Q: The target is a PIN domain nuclease from Brenneria: MMYLLDTNIFLFLAYSSEHLTEEEKNIIQDAENELYFSAASIWEVAIKYALNKPDFNINPDALRKGLFDNGFKELAVKGEHSLNLLNFPESLSKDPFNRMLIAQANYENLSLLRRIIK

The starting nanobody, numbered sequentially along its chain, is: DVQLVESGGGLVQPGGSLRLSCAASGRTISTYNMGWFRQAPGKEREFVVAIYPNGRTDDAVSLEGRFTISRDNAKNTVYLQINSLRPEDTAVYYCASLFIKIGVYLSDESSFDYWGQGTLVTVSS

Predicted starting complex, target first:
């Protein structure tokens, strides 16, 4: 099965994998699954990193390299993904990065892996 | 949970070669980071070599490339090939595994979650 992972899932993989649910771990561990991360997630992390906020010190270049090392594939952002936002009401999410992930997953027919249990 | 069992240790001659095995159970290790560490008598445990899920490897520079890690996903097993054995290679060798985690150094033993019991390699002098 093909999954696009939410940015929060990658942050848990980097800092606190104990916060991942067993179902999330099983999906990520299953070699039959193809796991994607969006360039939009890298962009989000890069913006936060550049702000130098306390408690956010994830280097986006290191994150992206670690994702490739762990077998993840990068999903580029296309104009079609941006246009697909028009098919989703803004009430779905006020977070522009999350909205992009929803639009990308829908357009590419990927399952969006978000916080399943919390 | 992952359970790891090392085997293949024993007494070997200097200049010889040895292949250690690490059989895993409980989880499929194809998506795990796997590593080999060793502890010589009276010394701290030290990094030998590791393999990432994508197949990339890291090895301790001080070991001069004499140690090679490989993975057989069909057997759920990781191997350590040791070449040109020296008396200073005498140690207990440990296999370790780490679920997918980003931003860690596989040379750091504290990164790893699950450990085997170890297998002794003795190189005769």
């Amino acid at each position: 099965m093909m999954y696009l992972l939410d940015t929060n899932i990658f942050l848990f993989l980097a800092y606190s994998s104990e916060h991942l649910t067993e179902e999330e771990k099983n999906i990520i561990q299953d070699a039959e699954n193809e796991l994607y991360f969006s360039a939009a997630s890298i962009w989000e992390v890069a913006i936060k990193y550049a702000l130098n906020k306390p408690d956010f010190n994830i280097n986006p270049d290191a994150l992206r390299k670690g994702l490739f090392d762990n077998g993840f594939k990068e999903l580029a952002v296309k104009g079609e993904h941006s246009l697909n936002l028009l098919n989703f009401p803004e009430s779905l999410s006020k977070d522009p990065f999350n909205r992009m992930l929803i639009a990308q997953a829908n357009y590419e027919n990927l399952s969006l892996l978000r916080r399943i249990i919390k | 949970d992952v359970q790891l069992v090392e085997s293949g240790g024993g007494l070997v001659q200097p200049g010889g070669s040895l292949r250690l095995s690490c059989a895993a159970s409980g989880r499929t290790i194809s998506t795990y980071n796997m590593g080999w560490f060793r502890q010589a008598p009276g010394k701290e445990r030290e990094f030998v070599v590791a393999i990432y899920p994508n197949g990339r490897t890291d090895d301790a520079v001080s070991l001069e490339g004499r140690f090679t890690i490989s993975r057989d996903n069909a057997k759920n097993t990781v191997y350590l090939q040791i070449n040109s054995l020296r008396p200073e290679d005498t140690a207990v060798y440990y296999c370790a595994s780490l679920f997918i985690k980003i931003g860690v150094y596989l040379s750091d033993e504290s990164s790893f979650d699950y450990w085997g019991q170890g297998t002794l390699v003795t190189v005769s002098s």

A: The structures and binding outcomes here are computational estimates, and none has been measured.

Q: The first variant has lysine in place of Tyr52 and valine in place of Ile102. The nanobody's Tyr52 rests on target Asp69, and its Ile102 against target Leu13, Ala14, Leu63, Gly66 and Leu67. How does binding shift?

A: Sharply downward, by prediction, with no reliable pose. Valine may underfill that hydrophobic patch, though either mutation could be responsible.

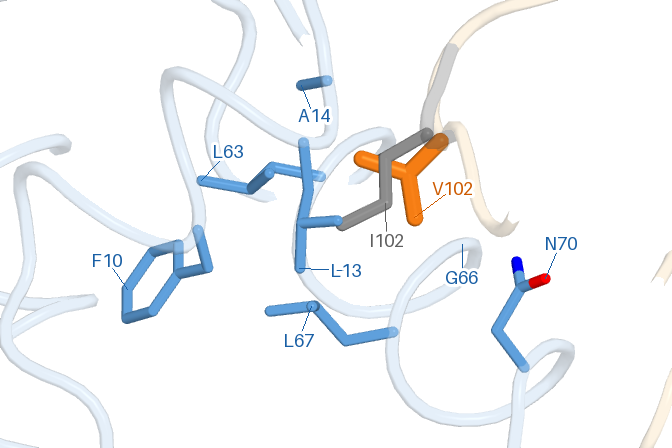
Valine in place of Ile102 near target Leu13 and Leu67, with old side chains gray, new ones orange and target residues blue. The close-ups each come from a single predicted structure, whose polar contacts are dashed; the text counts only contacts that most of the models share.

Q: What's the verdict on tyrosine in place of Phe99 and leucine in place of Ile100? Phe99 touches target Lys25 and Gln29; Ile100 touches target Leu13 and Asn70.

A: Unfavorable: much weaker predicted binding. The binding position becomes uncertain, so contacts cannot explain why such conservative mutations fail.

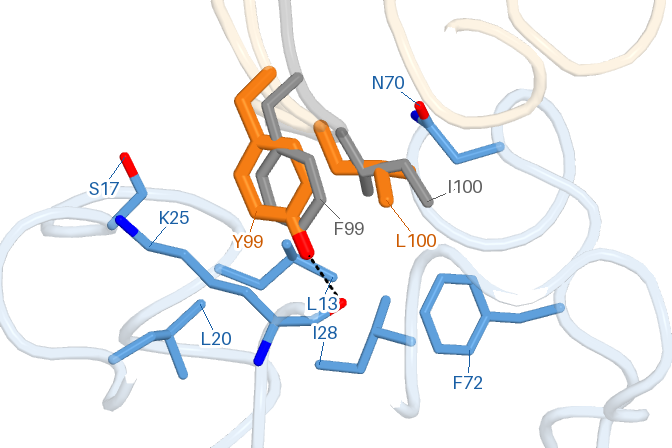
Tyrosine in place of Phe99 and leucine in place of Ile100, near target Leu13 and Ile28.

Q: Take asparagine in place of Arg27, which hydrogen-bonds to target Gln29, with tyrosine in place of Phe99 and methionine in place of Ile102. Is that worse?

A: Yes, far worse in the model, with no dependable complex. Flexible methionine might fit the hydrophobic patch less snugly.

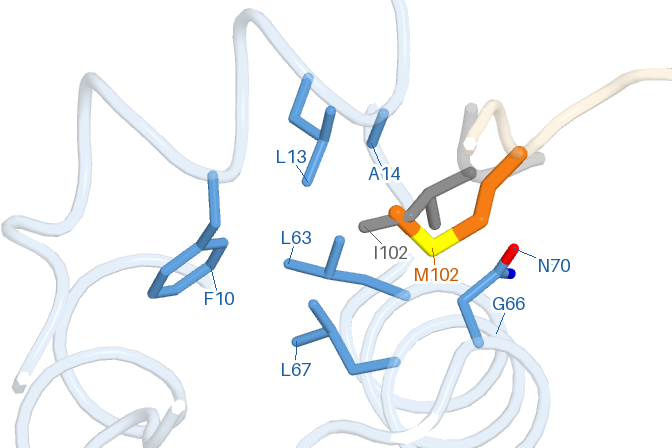
Methionine in place of Ile102, near target Leu63 and Leu67.

Q: How does binding shift with lysine in place of Pro53, leucine in place of Arg56 and glutamate in place of Phe99? Pro53 touches target Asn70, and Arg56 forms a salt bridge with target Asp69.

A: Predicted binding falls steeply, and no clear pose emerges. Leucine cannot make that salt bridge, one possible cause among several.

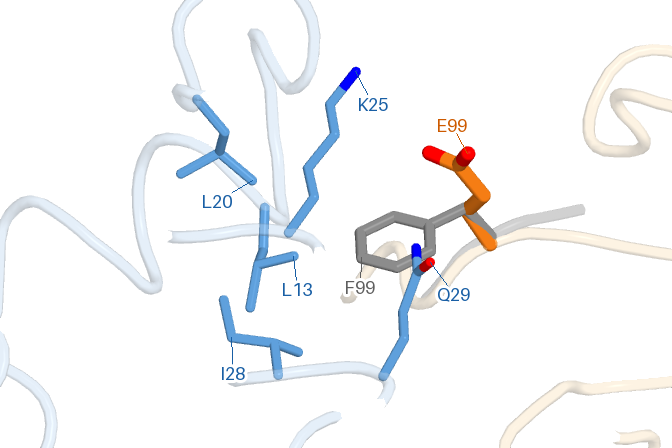
Glutamate in place of Phe99, near target Lys25 and Gln29.

Q: Your verdict on glutamine in place of Tyr52 and asparagine in place of Arg56, both neighbors of target Asp69?

A: Unfavorable: binding is expected to be far weaker, its geometry unresolved. Removing both the ring and the positive charge probably loosens the hold on Asp69.

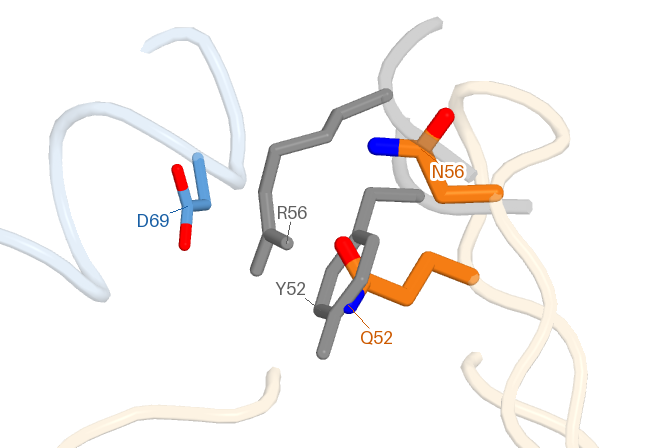
Glutamine in place of Tyr52 and asparagine in place of Arg56, beside target Asp69.

Q: Next come histidine in place of Asn33 and alanine in place of Asn54. Asn33 hydrogen-bonds to target Asn70, and Asn54 to the backbones of target Phe68 and Asp69. Is this worse?

A: No, it is predicted to be better, and becomes the working design. His33 only grazes Asn70, while Ala54 keeps the packing and backbone bond with Asp69. The lost hydrogen bonds seem dispensable, but the contacts don't explain the gain.

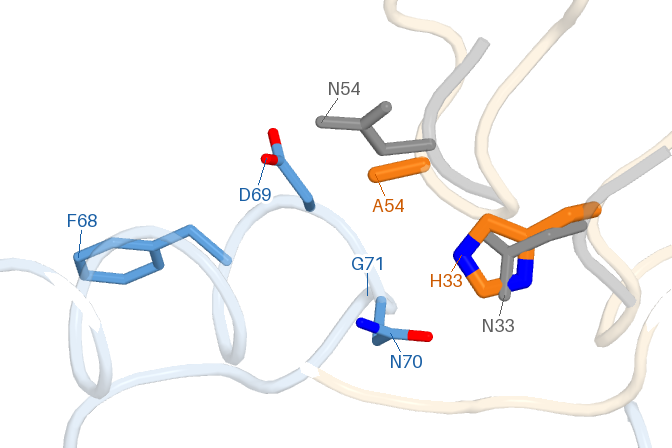
Alanine in place of Asn54 and histidine in place of Asn33, near target Asp69 and Asn70.

Q: Ile100 now touches target Leu13, Ile28 and Asn70. Does phenylalanine in place of Ile100 shift binding?

A: Far downward, in the prediction, leaving no trustworthy pose. The ring is probably the wrong size or shape for this spot.

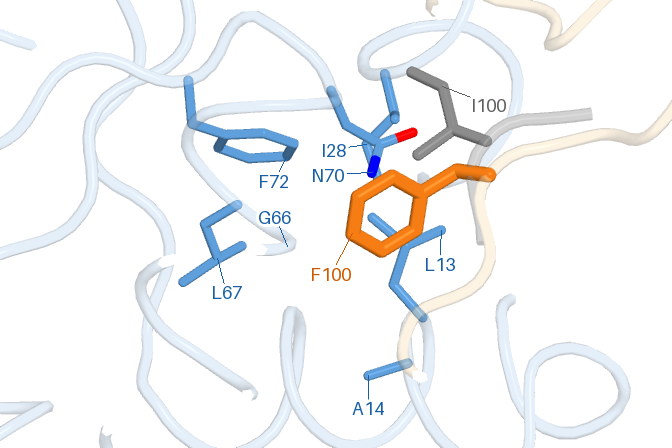
Phenylalanine in place of Ile100, near target Leu13, Ile28 and Asn70.

Q: And the verdict on tyrosine in place of Ile100 with leucine in place of Ile102, both at target Leu13?

A: Unfavorable: far weaker computed binding and no settled arrangement. Another ring at 100 may be enough to explain it.

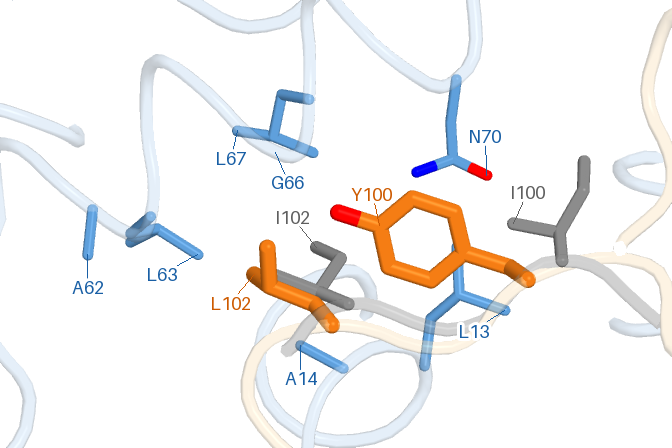
Leucine in place of Ile102 and tyrosine in place of Ile100, near target Leu13 and Leu67.

Q: Consider serine in place of Arg27, tryptophan in place of Phe99 and serine in place of Tyr105. Arg27 contacts target Asn26 and Gln29, Phe99 touches target Ile28 and Gln29, and Tyr105 has no lasting partner. Is it worse?

A: No, it is modelled as better, and all three carry forward. Trp99 spreads over target Leu13, Ser17, Leu20, Lys25 and Ile28 and hydrogen-bonds to Gln29, while the serines make little or no contact. The nanobody's Ile100 gains target Phe72, and its Thr31 loses a bond to Gln29's backbone. Broader packing may help, but no mutation can be singled out.

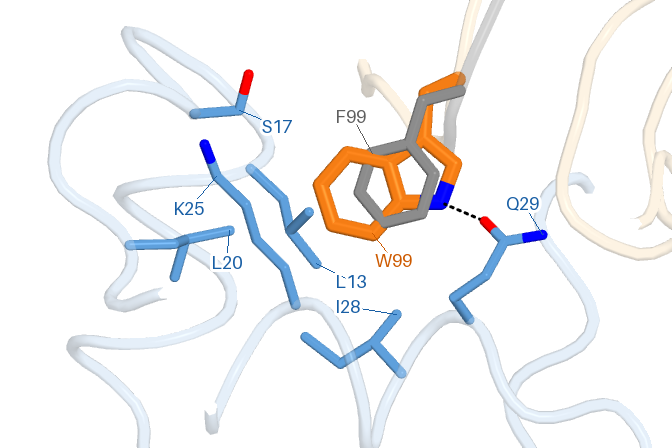
Tryptophan in place of Phe99, near target Leu20, Ile28 and Gln29.

Q: What shift follows glycine in place of Ser27, which brushes target Gln29, and lysine in place of Tyr52, on target Asp69?

A: A large predicted drop, without a credible pose. Lysine could complement Asp69's charge, but the ring's packing may matter more.

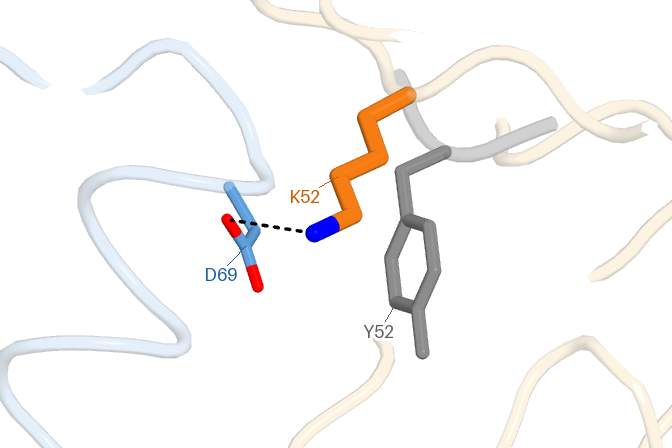
Lysine in place of Tyr52, beside target Asp69.

Q: What's the verdict on aspartate in place of Thr31, leucine in place of Ala54 and valine in place of Ile102? Thr31 hydrogen-bonds to target Gln29, Ala54 sits on target Asp69, and Ile102 covers the hydrophobic patch.

A: Unfavorable: much weaker expected binding, with uncertain placement. Three anchoring points change together, so the cause is unclear.

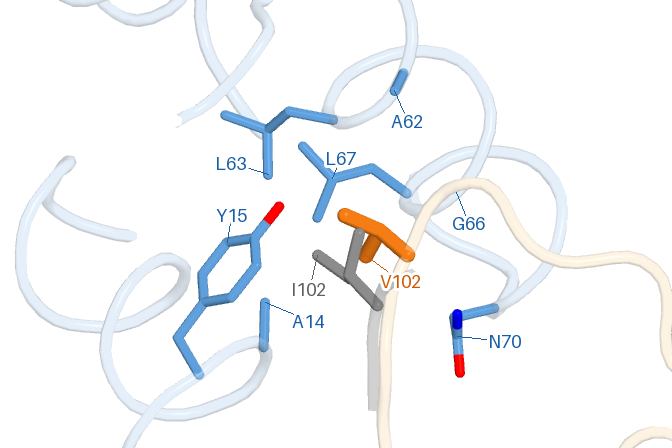
Valine in place of Ile102, near target Ala14 and Leu63.

Q: Is asparagine in place of Thr28, phenylalanine in place of Tyr32 and asparagine in place of Ile102 worse? Thr28's backbone bonds to target Gln29, which Tyr32 skims.

A: Yes, far worse by prediction, with no firm pose. A polar amide at 102 likely suits the target's leucines poorly.

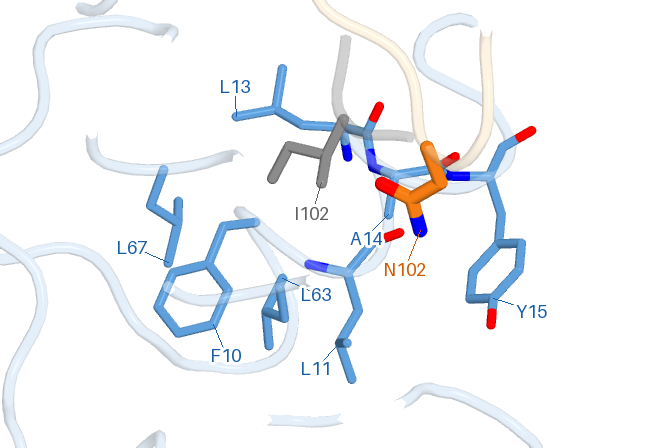
Asparagine in place of Ile102, overlaid on the earlier pose near target Leu63 and Leu67.

Q: Does binding shift with only leucine in place of Ile100, which touches target Leu13, Asn70 and Phe72?

A: It shifts downward in the model. Leucine keeps all three partners, so isoleucine's branching close to the backbone may simply fit better.

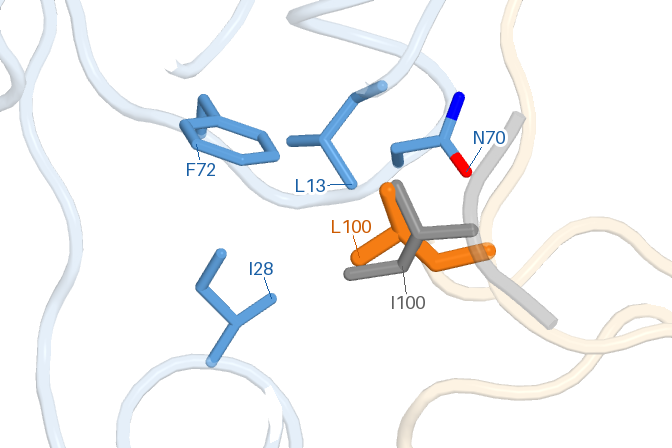
Leucine in place of Ile100, near target Leu13, Asn70 and Phe72.

Q: Your verdict on leucine in place of Ala54, against target Asp69, and proline in place of Trp99, with its broad contact around target Ile28?

A: Unfavorable: predicted binding is far weaker, with no convincing complex. Leucine may crowd Asp69, or proline may distort the CDR3 loop.

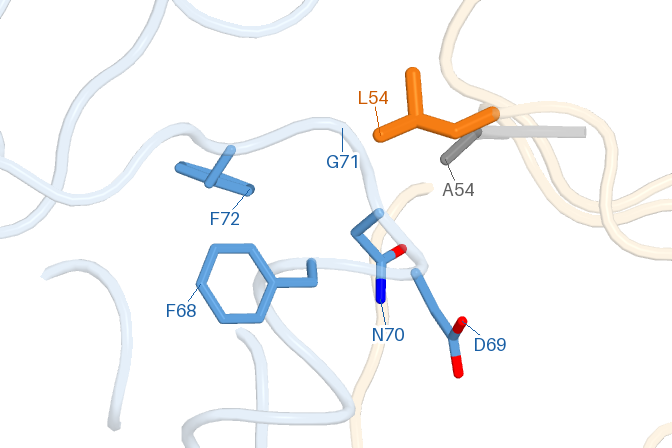
Leucine in place of Ala54, overlaid on the earlier pose near target Phe68 and Asp69.

Q: Is phenylalanine in place of Ile100 worse when paired with leucine in place of Lys101, whose backbone bonds to target Asn70?

A: Yes, it is computed to be far worse, its pose undetermined. The ring failed alone earlier, so this says little about Lys101.

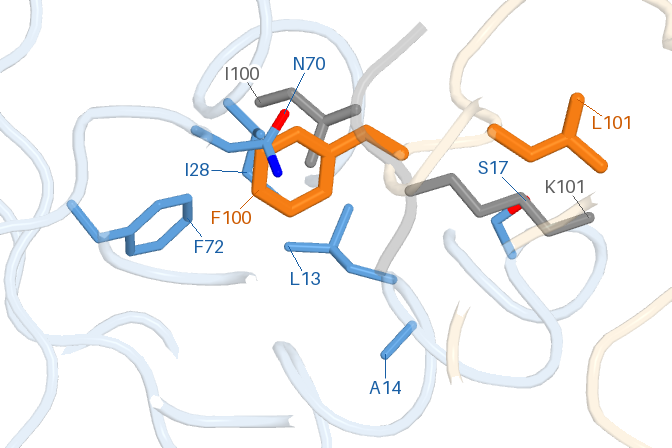
Phenylalanine in place of Ile100 and leucine in place of Lys101, near target Leu13 and Asn70.

Q: How does binding shift with glycine in place of Trp99, which reaches from target Leu13 to Gln29?

A: Upward, the model predicts, making this the working design. Gly99 hardly meets Gln29, but the nanobody's Thr31 trades packing there for additional hydrogen bonds, Ile100's backbone bonds to it too, and Thr28 reaches target Ala31. Removing the bulk may let the neighbors settle closer.

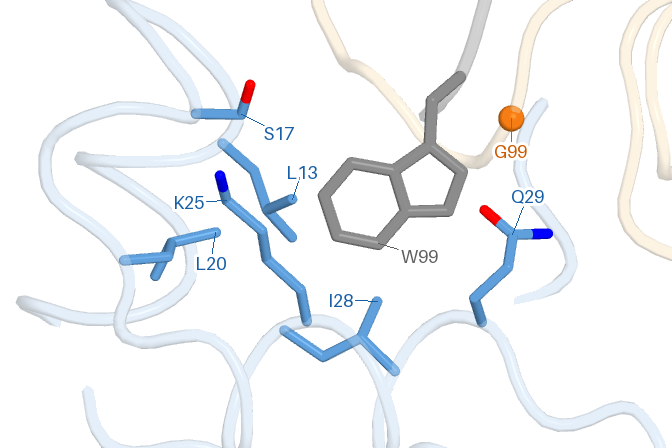
Glycine in place of Trp99, near target Ile28 and Gln29.

Q: Ile100 now touches target Leu13, Ile28, Gln29, Asn70 and Phe72. What's the verdict on phenylalanine in place of Ile100 here?

A: Unfavorable: far weaker predicted binding, again without a reliable pose. Even beside glycine, the ring apparently doesn't fit.

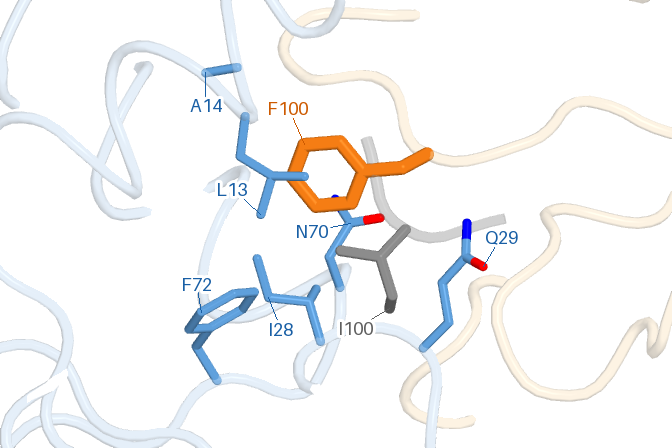
Phenylalanine in place of Ile100, near target Ile28, Gln29 and Phe72.

Q: Is tyrosine in place of Gly99, near target Gln29, worse together with leucine in place of Ile102, which packs into the patch and bonds backbone to backbone with target Leu13?

A: Yes, far worse as modelled. Tyr99 leans on Gln29, while the nanobody's Thr31 loses hydrogen bonds there and Thr28 leaves target Ala31. Leu102 gains target Asn70 but loses Leu13 and Leu63. Either disturbance could be responsible.

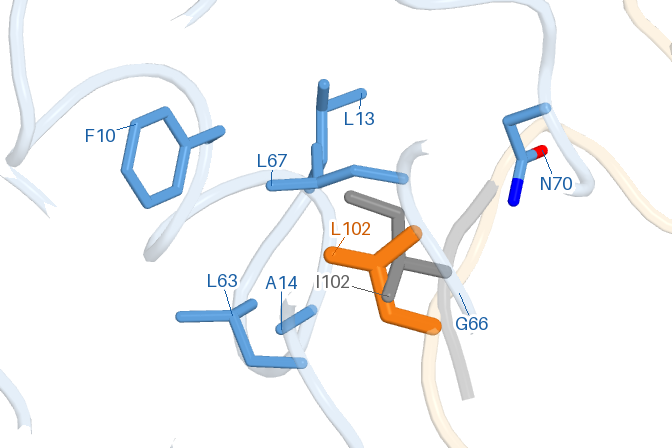
Leucine in place of Ile102, near target Leu13, Leu63 and Asn70.

Q: Which design is best overall?

A: The one carrying Ser27, His33, Ala54, Gly99 and Ser105, with a confidently modelled interface and far better predicted binding than the start: DVQLVESGGGLVQPGGSLRLSCAASGSTISTYHMGWFRQAPGKEREFVVAIYPAGRTDDAVSLEGRFTISRDNAKNTVYLQINSLRPEDTAVYYCASLGIKIGVSLSDESSFDYWGQGTLVTVSS

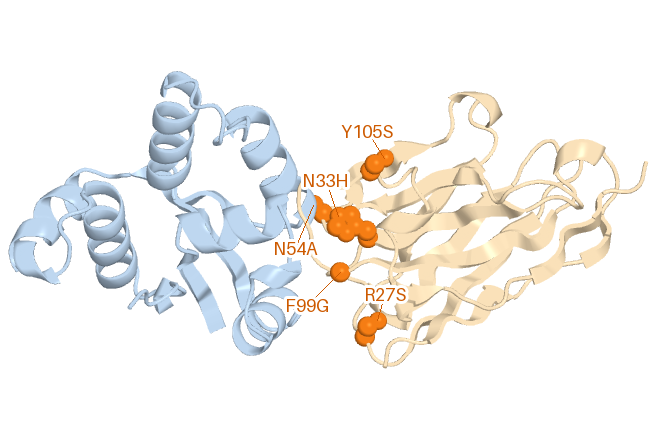
The final complex, with the target pale blue, the nanobody pale orange and mutated side chains as orange spheres.

Q: What does this target want from a binder?

A: The predictions favor isoleucine at nanobody positions 100 and 102, against the hydrophobic surface formed by target Leu13, Ile28, Leu63, Leu67 and Phe72. At 100, rings cost heavily and even leucine loses ground. Every replacement at 102 fares badly, though always alongside other mutations.

Around target Asp69, they favor keeping Tyr52's ring, Arg56's positive charge and a small Ala54, on evidence from combined mutations. The nanobody's Pro53 and Lys101's backbone hold target Asn70, and its Thr31 hydrogen-bonds to target Gln29. At 99, glycine beats tryptophan despite touching less. Avoid reshaping the isoleucines, stripping Asp69 of its partners or adding bulk merely to gain contact.